# Fitting a Helical Binder to an Arginine Among Acids

One arginine stands out at this site: a positive charge on a helical surface that is otherwise rich in acids. A binder here has to satisfy both kinds of charge and still fill the small greasy gaps between them. The target is a periplasmic heavy metal sensor from an Acidobacteriaceae bacterium, and the binder is a 94-residue helical miniprotein.

Every structure and every outcome below is computed, not measured in a laboratory.

Target sequence: MKTKMLAGLILAAFLGLNVAAQDWYHDREERYHGEGWRSQIFVQVRSDLDHVWSARHASDKERNRLERTKQELTQLQAKLDAGRFDNGTLNDVIDSIRKSANDDRLSPRDRAVLSDDVNRLKDYQDNHNHWKR

Starting design: SEFEKEMKKYSKRSLDMTKQEILQVEAALKIVEKLMEEDGSDELKELKKELKIKKKALGKQLKRKEEQMKINEKAAEAEVAEKERERERERERE

Computed backbone of the complex, before any changes:
């Protein structure tokens, strides 16, 4: 009973990983339909970073950079919610994500996701005065 | 390749939405410029300035979306090529 159930869970997890990877990319694209994503842009970008790197073994240097970038995204989200603009922190985040978007350890699909994130962050940068409207 | 179709469809819709926003801003600018022929109030001058800034930002956004579409197409091509190499390796094991 336990052995068959565990084997079934392992097989389903393996198959689910492949399906979830395709479903995740589709679900991500759906999140950016309409206008609702704008208010949560930094949460969405942080979620993308978590997903793209979840199956990778980053070096210590890369891991430290990624953790800093996620902390900065959390700070930027709090500032967006408060109606504040921090261009310095935003530039740091954009530069860091661009490095990941050019990282050969990531699949071309994952790099395209991060490139799209950079473009959305630049759109926020250009439109910050009117972003939530 | 359902995923590749979805990526292309998303990019196309996103690009078209930005083009529509540019048309809306251009139409608004035309109306404001007409109203300023009658009365160049400070409010109309400020609105014109804001609309020009928005048009410029949308132009940058459009260019970014065009580049992203190229990136998405290259990613889809690389995925197809990798699947073909994997299929070839499996046949060689038989």
């Amino acid at each position: 009973m336990k052995t068959k159930m565990l084997a079934g869970l392992i097989l389903a997890a393996f198959l689910g990983l492949n399906v979830a990877a395709q479903d995740w990319y589709h679900d991500r694209e759906e999140r950016y339909h309409g206008e609702g994503w704008r208010s949560q842009i930094f949460v969405q970008v942080r979620s993308d970073l978590d997903h793209v790197w979840s199956a990778r073994h980053a070096s210590d240097k890369e891991r430290n950079r990624l953790e800093r970038t996620k902390q900065e995204l959390t700070q930027l989200q709090a500032k967006l919610d408060a109606g504040r603009f921090d261009n310095g922190t935003l530039n740091d985040v954009i530069d860091s994500i661009r490095k990941s978007a050019n990282d050969d350890r990531l699949s071309p699909r994952d790099r395209a996701v991060l490139s799209d994130d950079v473009n959305r962050l630049k759109d926020y940068q250009d439109n910050h005065n009117h972003w939530k409207r | 390749s359902e995923f590749e179709k979805e990526m292309k469809k998303y990019s196309k819709r996103s690009l078209d939405m930005t083009k529509q926003e540019i048309l809306q801003v251009e139409a608004a600018l035309k109306i404001v410029e007409k109203l300023m022929e009658e009365d160049g109030s400070d409010e109309l001058k400020e609105l014109k300035k804001e609309l020009k800034i928005k048009k410029k930002a949308l132009g940058k956004q459009l260019k970014r979306k065009e580049e992203q579409m190229k990136i998405n197409e290259k990613a889809a091509e690389a995925e197809v090529a990798e699947k073909e190499r994997e299929r070839e390796r499996e046949r060689e094991r038989e």

The arginine is the target's R109. Next to it sit P108 and A112, then a polar stretch through S115, D116 and N119, and then K122, D123 and D126. A second target helix contributes Y25, H26, E29 and E30, with H33 in a loop just beyond. The binder's helix 1 faces this second group, and its helix 2 runs along the first. In each trial, substitutions are made on the current lead, which at first is the starting design.

## Trial 1: A57L, Q68K, N72D

The A57L, Q68K, N72D variant is predicted to bind much less strongly, so the current lead stays. All three positions are on helix 2. In the lead, Q68 hydrogen-bonds to the backbone of the target's A112 and D116 and to S115 and N119. A57 only grazes D126 and N127, and N72 just reaches A112. The variant has no reliable modelled pose, so its new contacts are unknown. A likely factor is that lysine swaps glutamine's neutral amide for a charge, which suits this hydrogen-bonding network less well.

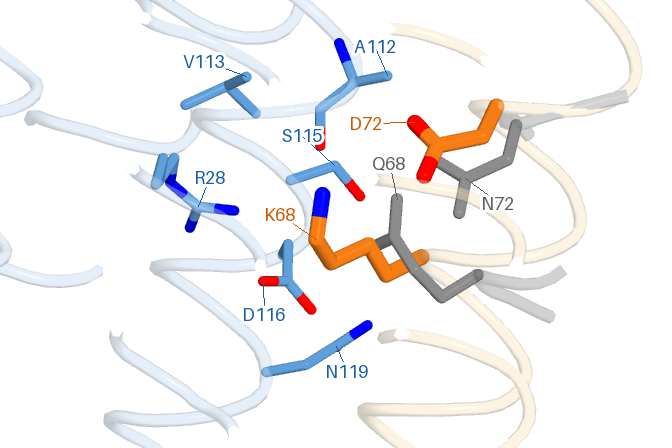
Q68K and N72D laid onto the earlier design's pose, near the target's A112, S115, D116 and N119, with old side chains gray, new ones orange and target residues blue. In every panel, a dashed line is a polar contact in that particular model; the text follows the consensus of the predictions, so the two can differ.

## Trial 2: Q68E, I71V, E79D

So here's the deal with the Q68E, I71V, E79D variant: it is predicted to bind the target much worse, and the lead is unchanged. Q68 holds the same network as before, I71 rests against the target's A112, and E79 forms a salt bridge with R109. No trustworthy pose emerges for the variant. I71V and E79D both preserve the character of the side chain, so Q68E is the more suspect change: it probably sets a negative charge close to the target's D116.

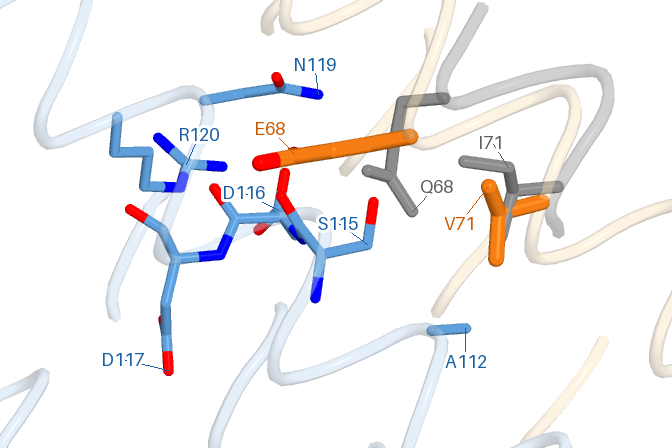
Q68E and I71V laid onto the earlier design's pose, near the target's A112, S115, D116 and N119.

## Trial 3: K60L, R64Q, N72M

The K60L, R64Q, N72M variant's affinity for the target is estimated to be far lower than that of the current lead, which is kept. R64, midway along helix 2, lies against the target's N119 and K122 and forms salt bridges with D123 and D126. K60 sits at the edge of D126, and N72 at the edge of A112. The variant's pose can't be modelled with confidence. The simplest inference is electrostatic: two positive charges disappear beside target acids.

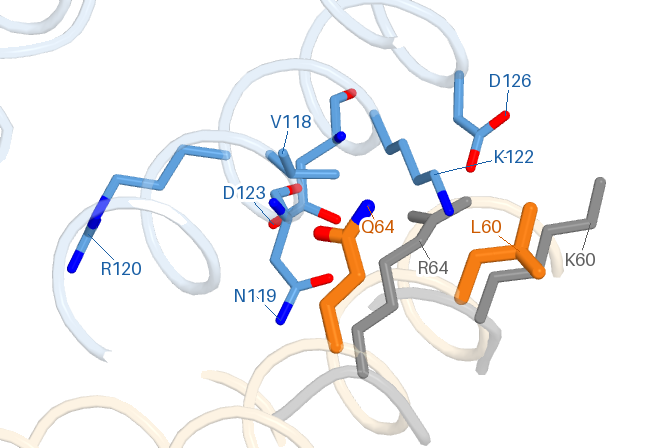
R64Q and K60L laid onto the earlier design's pose, near the target's N119, K122, D123 and D126.

## Trial 4: S11Q, Q61R, A78K

Honestly, the S11Q, Q61R, A78K mutant looks like a big step backward in the predictions, and the lead stands. S11, on helix 1, has no steady contact with the target. On helix 2, Q61 hydrogen-bonds to the target's D123, and A78 nestles against P108. The modelling gives no dependable pose. An arginine near D123 sounds reasonable on charge alone, so A78K may matter more, since it puts a long charged chain where a small nonpolar one fitted. The trial doesn't separate the two.

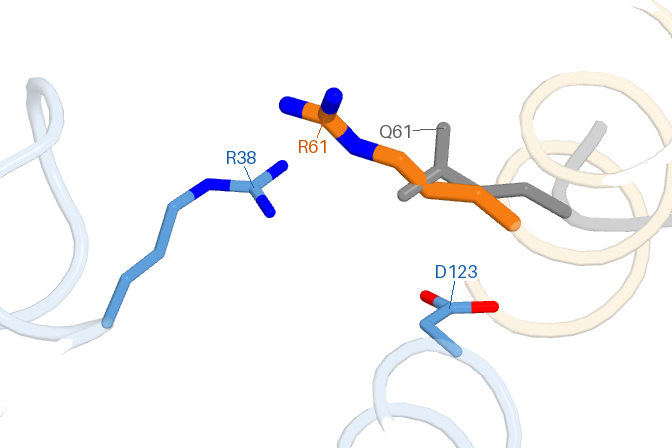
Q61R laid onto the earlier design's pose, near the target's R38 and D123.

## Trial 5: E2Q, F3W, E79D

Following E2Q, F3W and E79D, the target is predicted to be bound better than by the current lead, so all three substitutions are carried forward. At the start of helix 1, F3 lies against the target's Y25 and R109, and W3 keeps both contacts. Position 2 touches nothing steadily before or after. On helix 2, D79 still rests on R109 but no longer forms the salt bridge that E79 made. Tryptophan's larger aromatic surface may help against Y25 and R109, though the three changes came together.

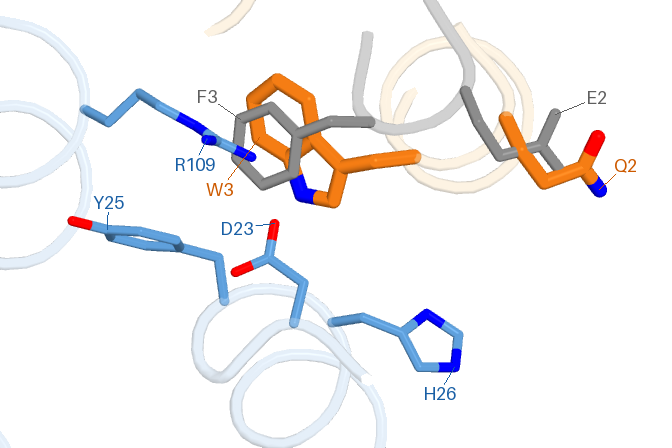
F3W and E2Q near the target's Y25, H26 and R109.

## Trial 6: A57M, R64M, D79F

A57M, R64M and D79F together appear strongly detrimental to binding in the model, and the lead is retained. R64 is again the best-connected of the three, with salt bridges to the target's D123 and D126. A57 brushes D126, and D79 rests on R109. The variant yields no reliable pose. Methionine is long but uncharged, so the loss of R64's charge beside two acids is a plausible cause.

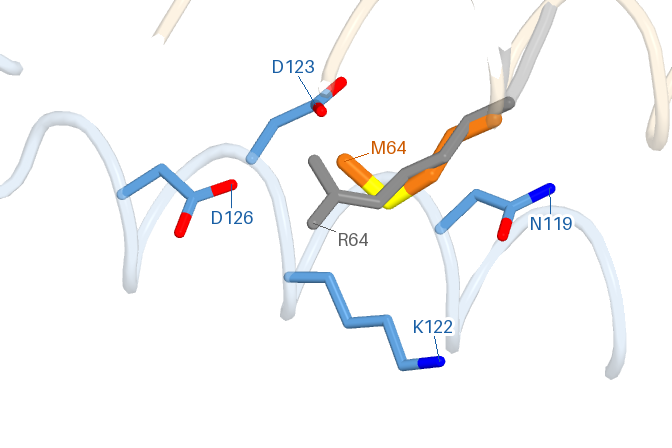
R64M laid onto the earlier design's pose, near the target's N119, K122, D123 and D126.

## Trial 7: Y10W, A75S, D79P

The Y10W, A75S, D79P variant is predicted to bind less strongly, so the lead holds. This time there is a pose, but a different one. On helix 1, Y10 sits against the target's H33, whereas W10 lands on R31 and V43. On helix 2, position 75 loses P108 and position 79 loses R109. Proline fits poorly inside a helix, so D79P may contribute to the shift, but the trial can't assign the blame.

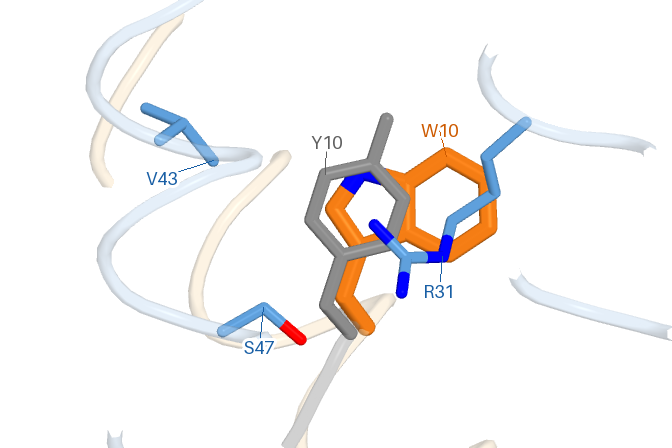
Y10W near the target's R31, V43 and S47, with the old binder laid onto the new pose.

## Trial 8: E50F, K60N, I71Q

So here's the deal with the E50F, K60N, I71Q variant: it is predicted to bind the target much worse, and nothing is carried forward. All three positions are on helix 2. In the lead, K60 forms a salt bridge with the target's D126, I71 covers A112, and E50 skims H130. No pose for the variant can be trusted. The likely cost is the lost charge at 60, the polar group at 71, or both.

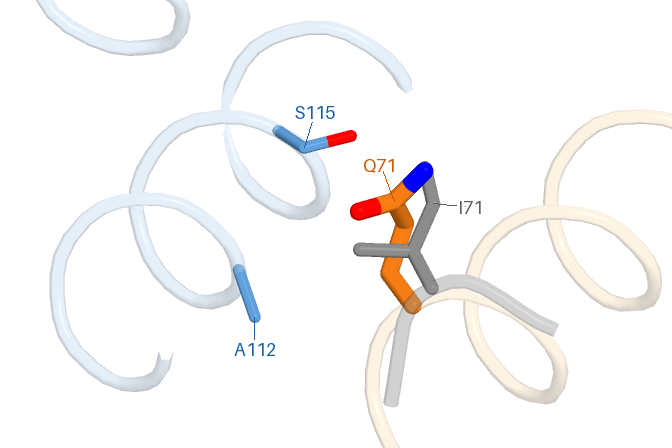
I71Q laid onto the earlier design's pose, near the target's A112 and S115.

## Trial 9: Y10V, E50H, R64L

The Y10V, E50H, R64L variant's affinity for the target is estimated to be far lower than that of the current lead, which remains. Y10 contacts the target's H33, R64 bridges D123 and D126, and E50 has only a glancing contact with H130. The variant's pose is not reliable. Leucine can fill space but can't answer the two acids, which is the most economical explanation. The loss of an aromatic ring at 10 could add to it.

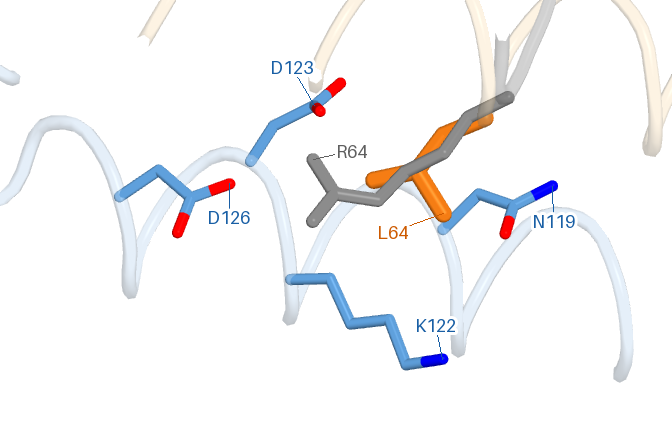
R64L laid onto the earlier design's pose, near the target's N119, K122, D123 and D126.

## Trial 10: W3D, K60N, R64T

Honestly, the W3D, K60N, R64T mutant looks like a big step backward by prediction, and the lead is untouched. W3 lies on the target's Y25 and R109, while K60 and R64 both pair with acids, K60 with D126 and R64 with D123 and D126. The model finds no convincing pose. The variant gives up an aromatic contact and two positive charges at once, so a large loss is unsurprising, but their shares can't be told apart.

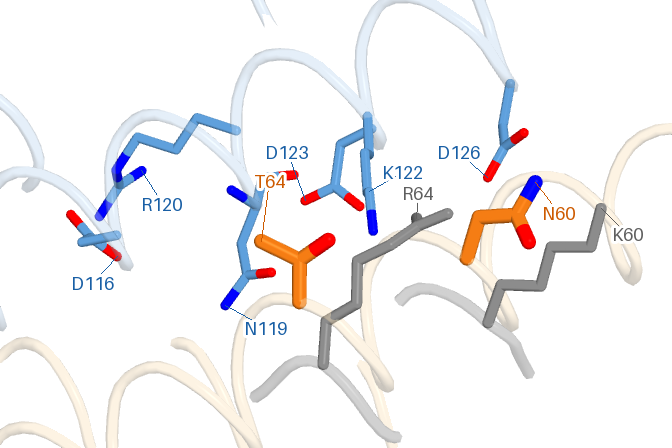
R64T and K60N laid onto the earlier design's pose, near the target's N119, K122, D123 and D126.

## Trial 11: R64Q, Q68T, D79N

Following R64Q, Q68T and D79N, the target is predicted to be bound far worse than by the current lead, so the lead stays. These helix 2 positions meet the target's acids (R64), its A112 to N119 stretch (Q68) and R109 (D79). No pose is well enough defined to show what replaces those contacts. Threonine is shorter than glutamine and probably can't span the same hydrogen-bonding network, while R64Q again removes a charge.

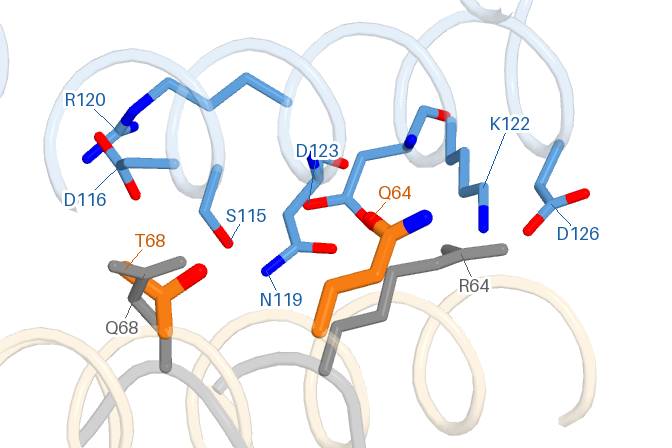
Q68T and R64Q laid onto the earlier design's pose, near the target's S115, D116, N119, D123 and D126.

## Trial 12: E6D, M17E, K65S

E6D, M17E and K65S together appear beneficial to binding in the model, and all three join the lead. On helix 1, E6 hydrogen-bonds to the target's H26; D6 keeps that bond and also lies against the ring. Positions 17 and 65 have no steady target contact before or after. Elsewhere, A57 now touches D126, while D79 loses its contact with R109. The closer fit at H26 may help, but the contacts don't show what the other two changes do.

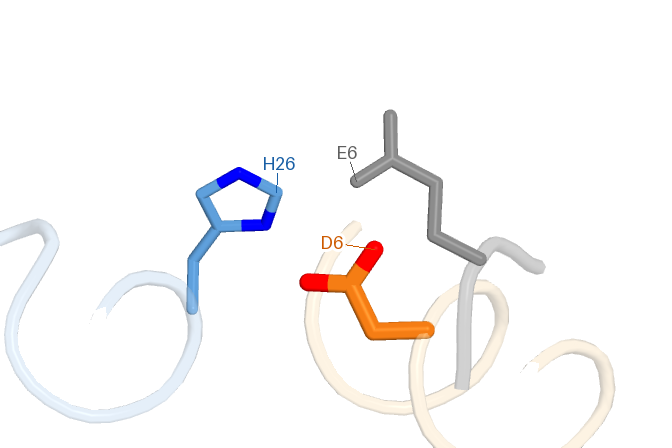
E6D near the target's H26.

## Trial 13: Y10F, E67A, I71V

The Y10F, E67A, I71V variant is predicted to bind more strongly, and it becomes the current lead. On helix 1, Y10 touches the target's E29 and H33 and hydrogen-bonds to E30. F10 gives up that bond and settles against H26, E29 and E30. Nearby, R13 gains a salt bridge with E30 and a contact with H33, while D6 lets go of H26. On helix 2, V71 keeps A112 but loses S115, and position 67 touches nothing. The new R13 charge pair is a plausible source of the gain.

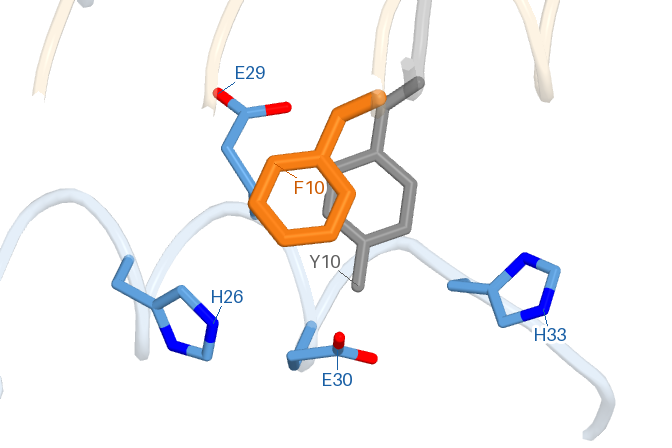
Y10F near the target's H26, E29, E30 and H33.

## Trial 14: S14A, K49E, A57V

So here's the deal with the S14A, K49E, A57V variant: it is predicted to bind the target worse, so the lead stays. Positions 14, on helix 1, and 49, on helix 2, make no steady contact in either version. At 57, alanine touches the target's D126, while valine touches N127 instead. The bulkier valine may fit less well there, but the contacts alone don't settle it.

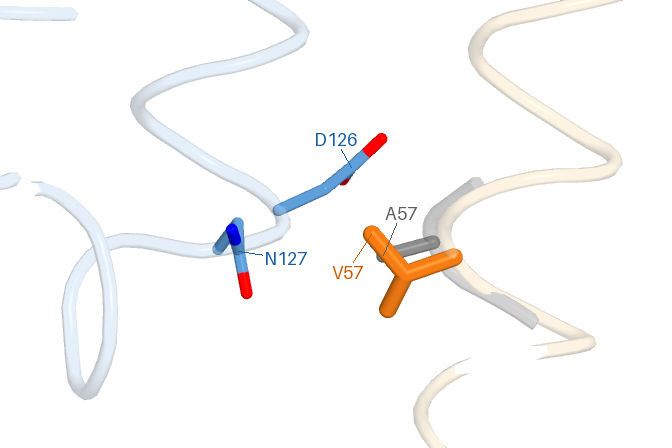
A57V near the target's D126 and N127.

## Trial 15: E50D, K54L, A57V

The E50D, K54L, A57V variant's affinity for the target is estimated to be far lower than that of the current lead, which is kept. Yet its model gains contacts. D50 meets the target's W131 and forms a salt bridge with R133, L54 also reaches W131, and V57 moves from D126 to H130. On helix 1, M7 loses E29. The contacts don't explain so large a drop; they show only that added contacts need not mean better predicted binding.

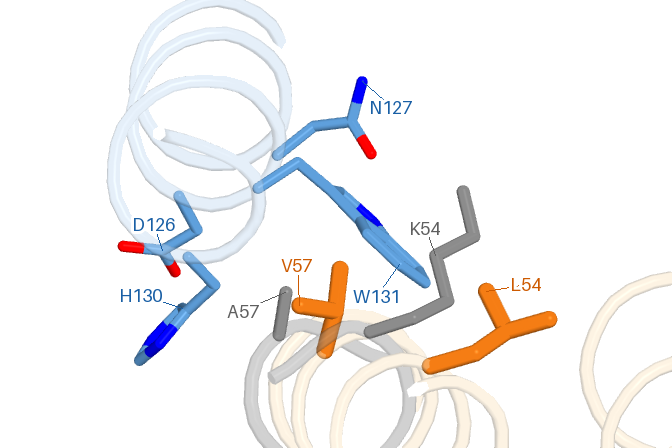
A57V and K54L near the target's D126, N127, H130 and W131.

## Trial 16: E50D, A57V, E73A

Honestly, the E50D, A57V, E73A mutant looks like a step backward by prediction, and the lead is unchanged. Positions 50 and 73 have no steady contact before or after. V57 again trades the target's D126 for N127. Elsewhere, E17 gains a hydrogen bond to H33, but D79 loses its salt bridge with R109. That lost charge pair may account for part of the decline.

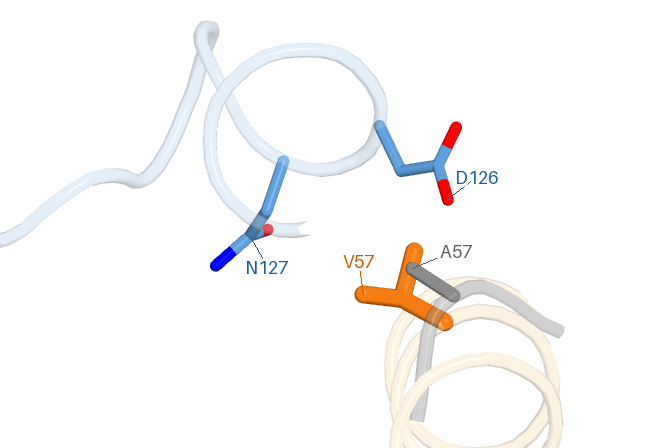
A57V near the target's D126 and N127.

## The best design

The best design overall is the lead set in trial 13, which combines the substitutions of trials 5, 12 and 13. It is predicted to bind far better than the starting design.

Final design: SQWEKDMKKFSKRSLDETKQEILQVEAALKIVEKLMEEDGSDELKELKKELKIKKKALGKQLKRSEAQMKVNEKAAEADVAEKERERERERERE

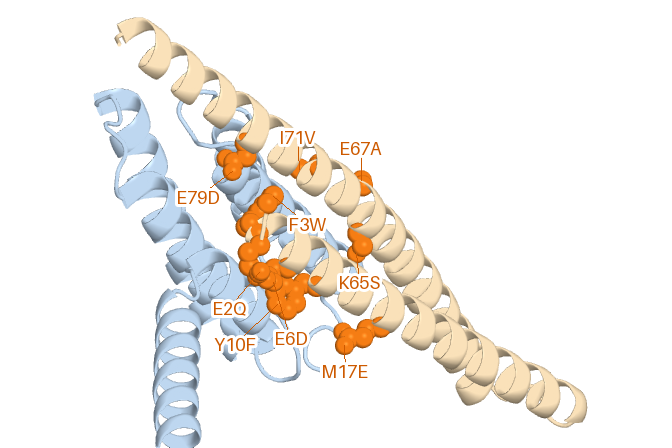
The whole final complex, with the target pale blue, the binder pale orange and the side chains that differ from the start shown as orange spheres.

## What this target wants from a binder

The predictions favor a positive charge at binder position 64, facing the target's D123 and D126. Glutamine, methionine, leucine and threonine there all came in variants predicted to be much weaker, though never alone. A positive charge at 60 looks useful for the same reason. At 68, they favor glutamine, whose neutral side chain serves A112, S115, D116 and N119; lysine, glutamate and threonine all appeared in variants predicted to be much weaker.

Near P108 and A112, small or modest nonpolar side chains look best: alanine at 75 and 78, valine or isoleucine at 71. For R109, the model favors an aromatic residue at 3 and an acid at 79. On helix 1, phenylalanine at 10 and arginine at 13 suit the patch around E29 and E30.

The choices to be wary of are uncharged residues at 64, charges at 68, polar or charged groups against P108 and A112, and proline at 79. Enlarging alanine 57 also looks unwise, since leucine, methionine and valine there all came in variants with weaker predicted binding. Because substitutions were always made in groups, these are reasonable suspicions, not isolated effects.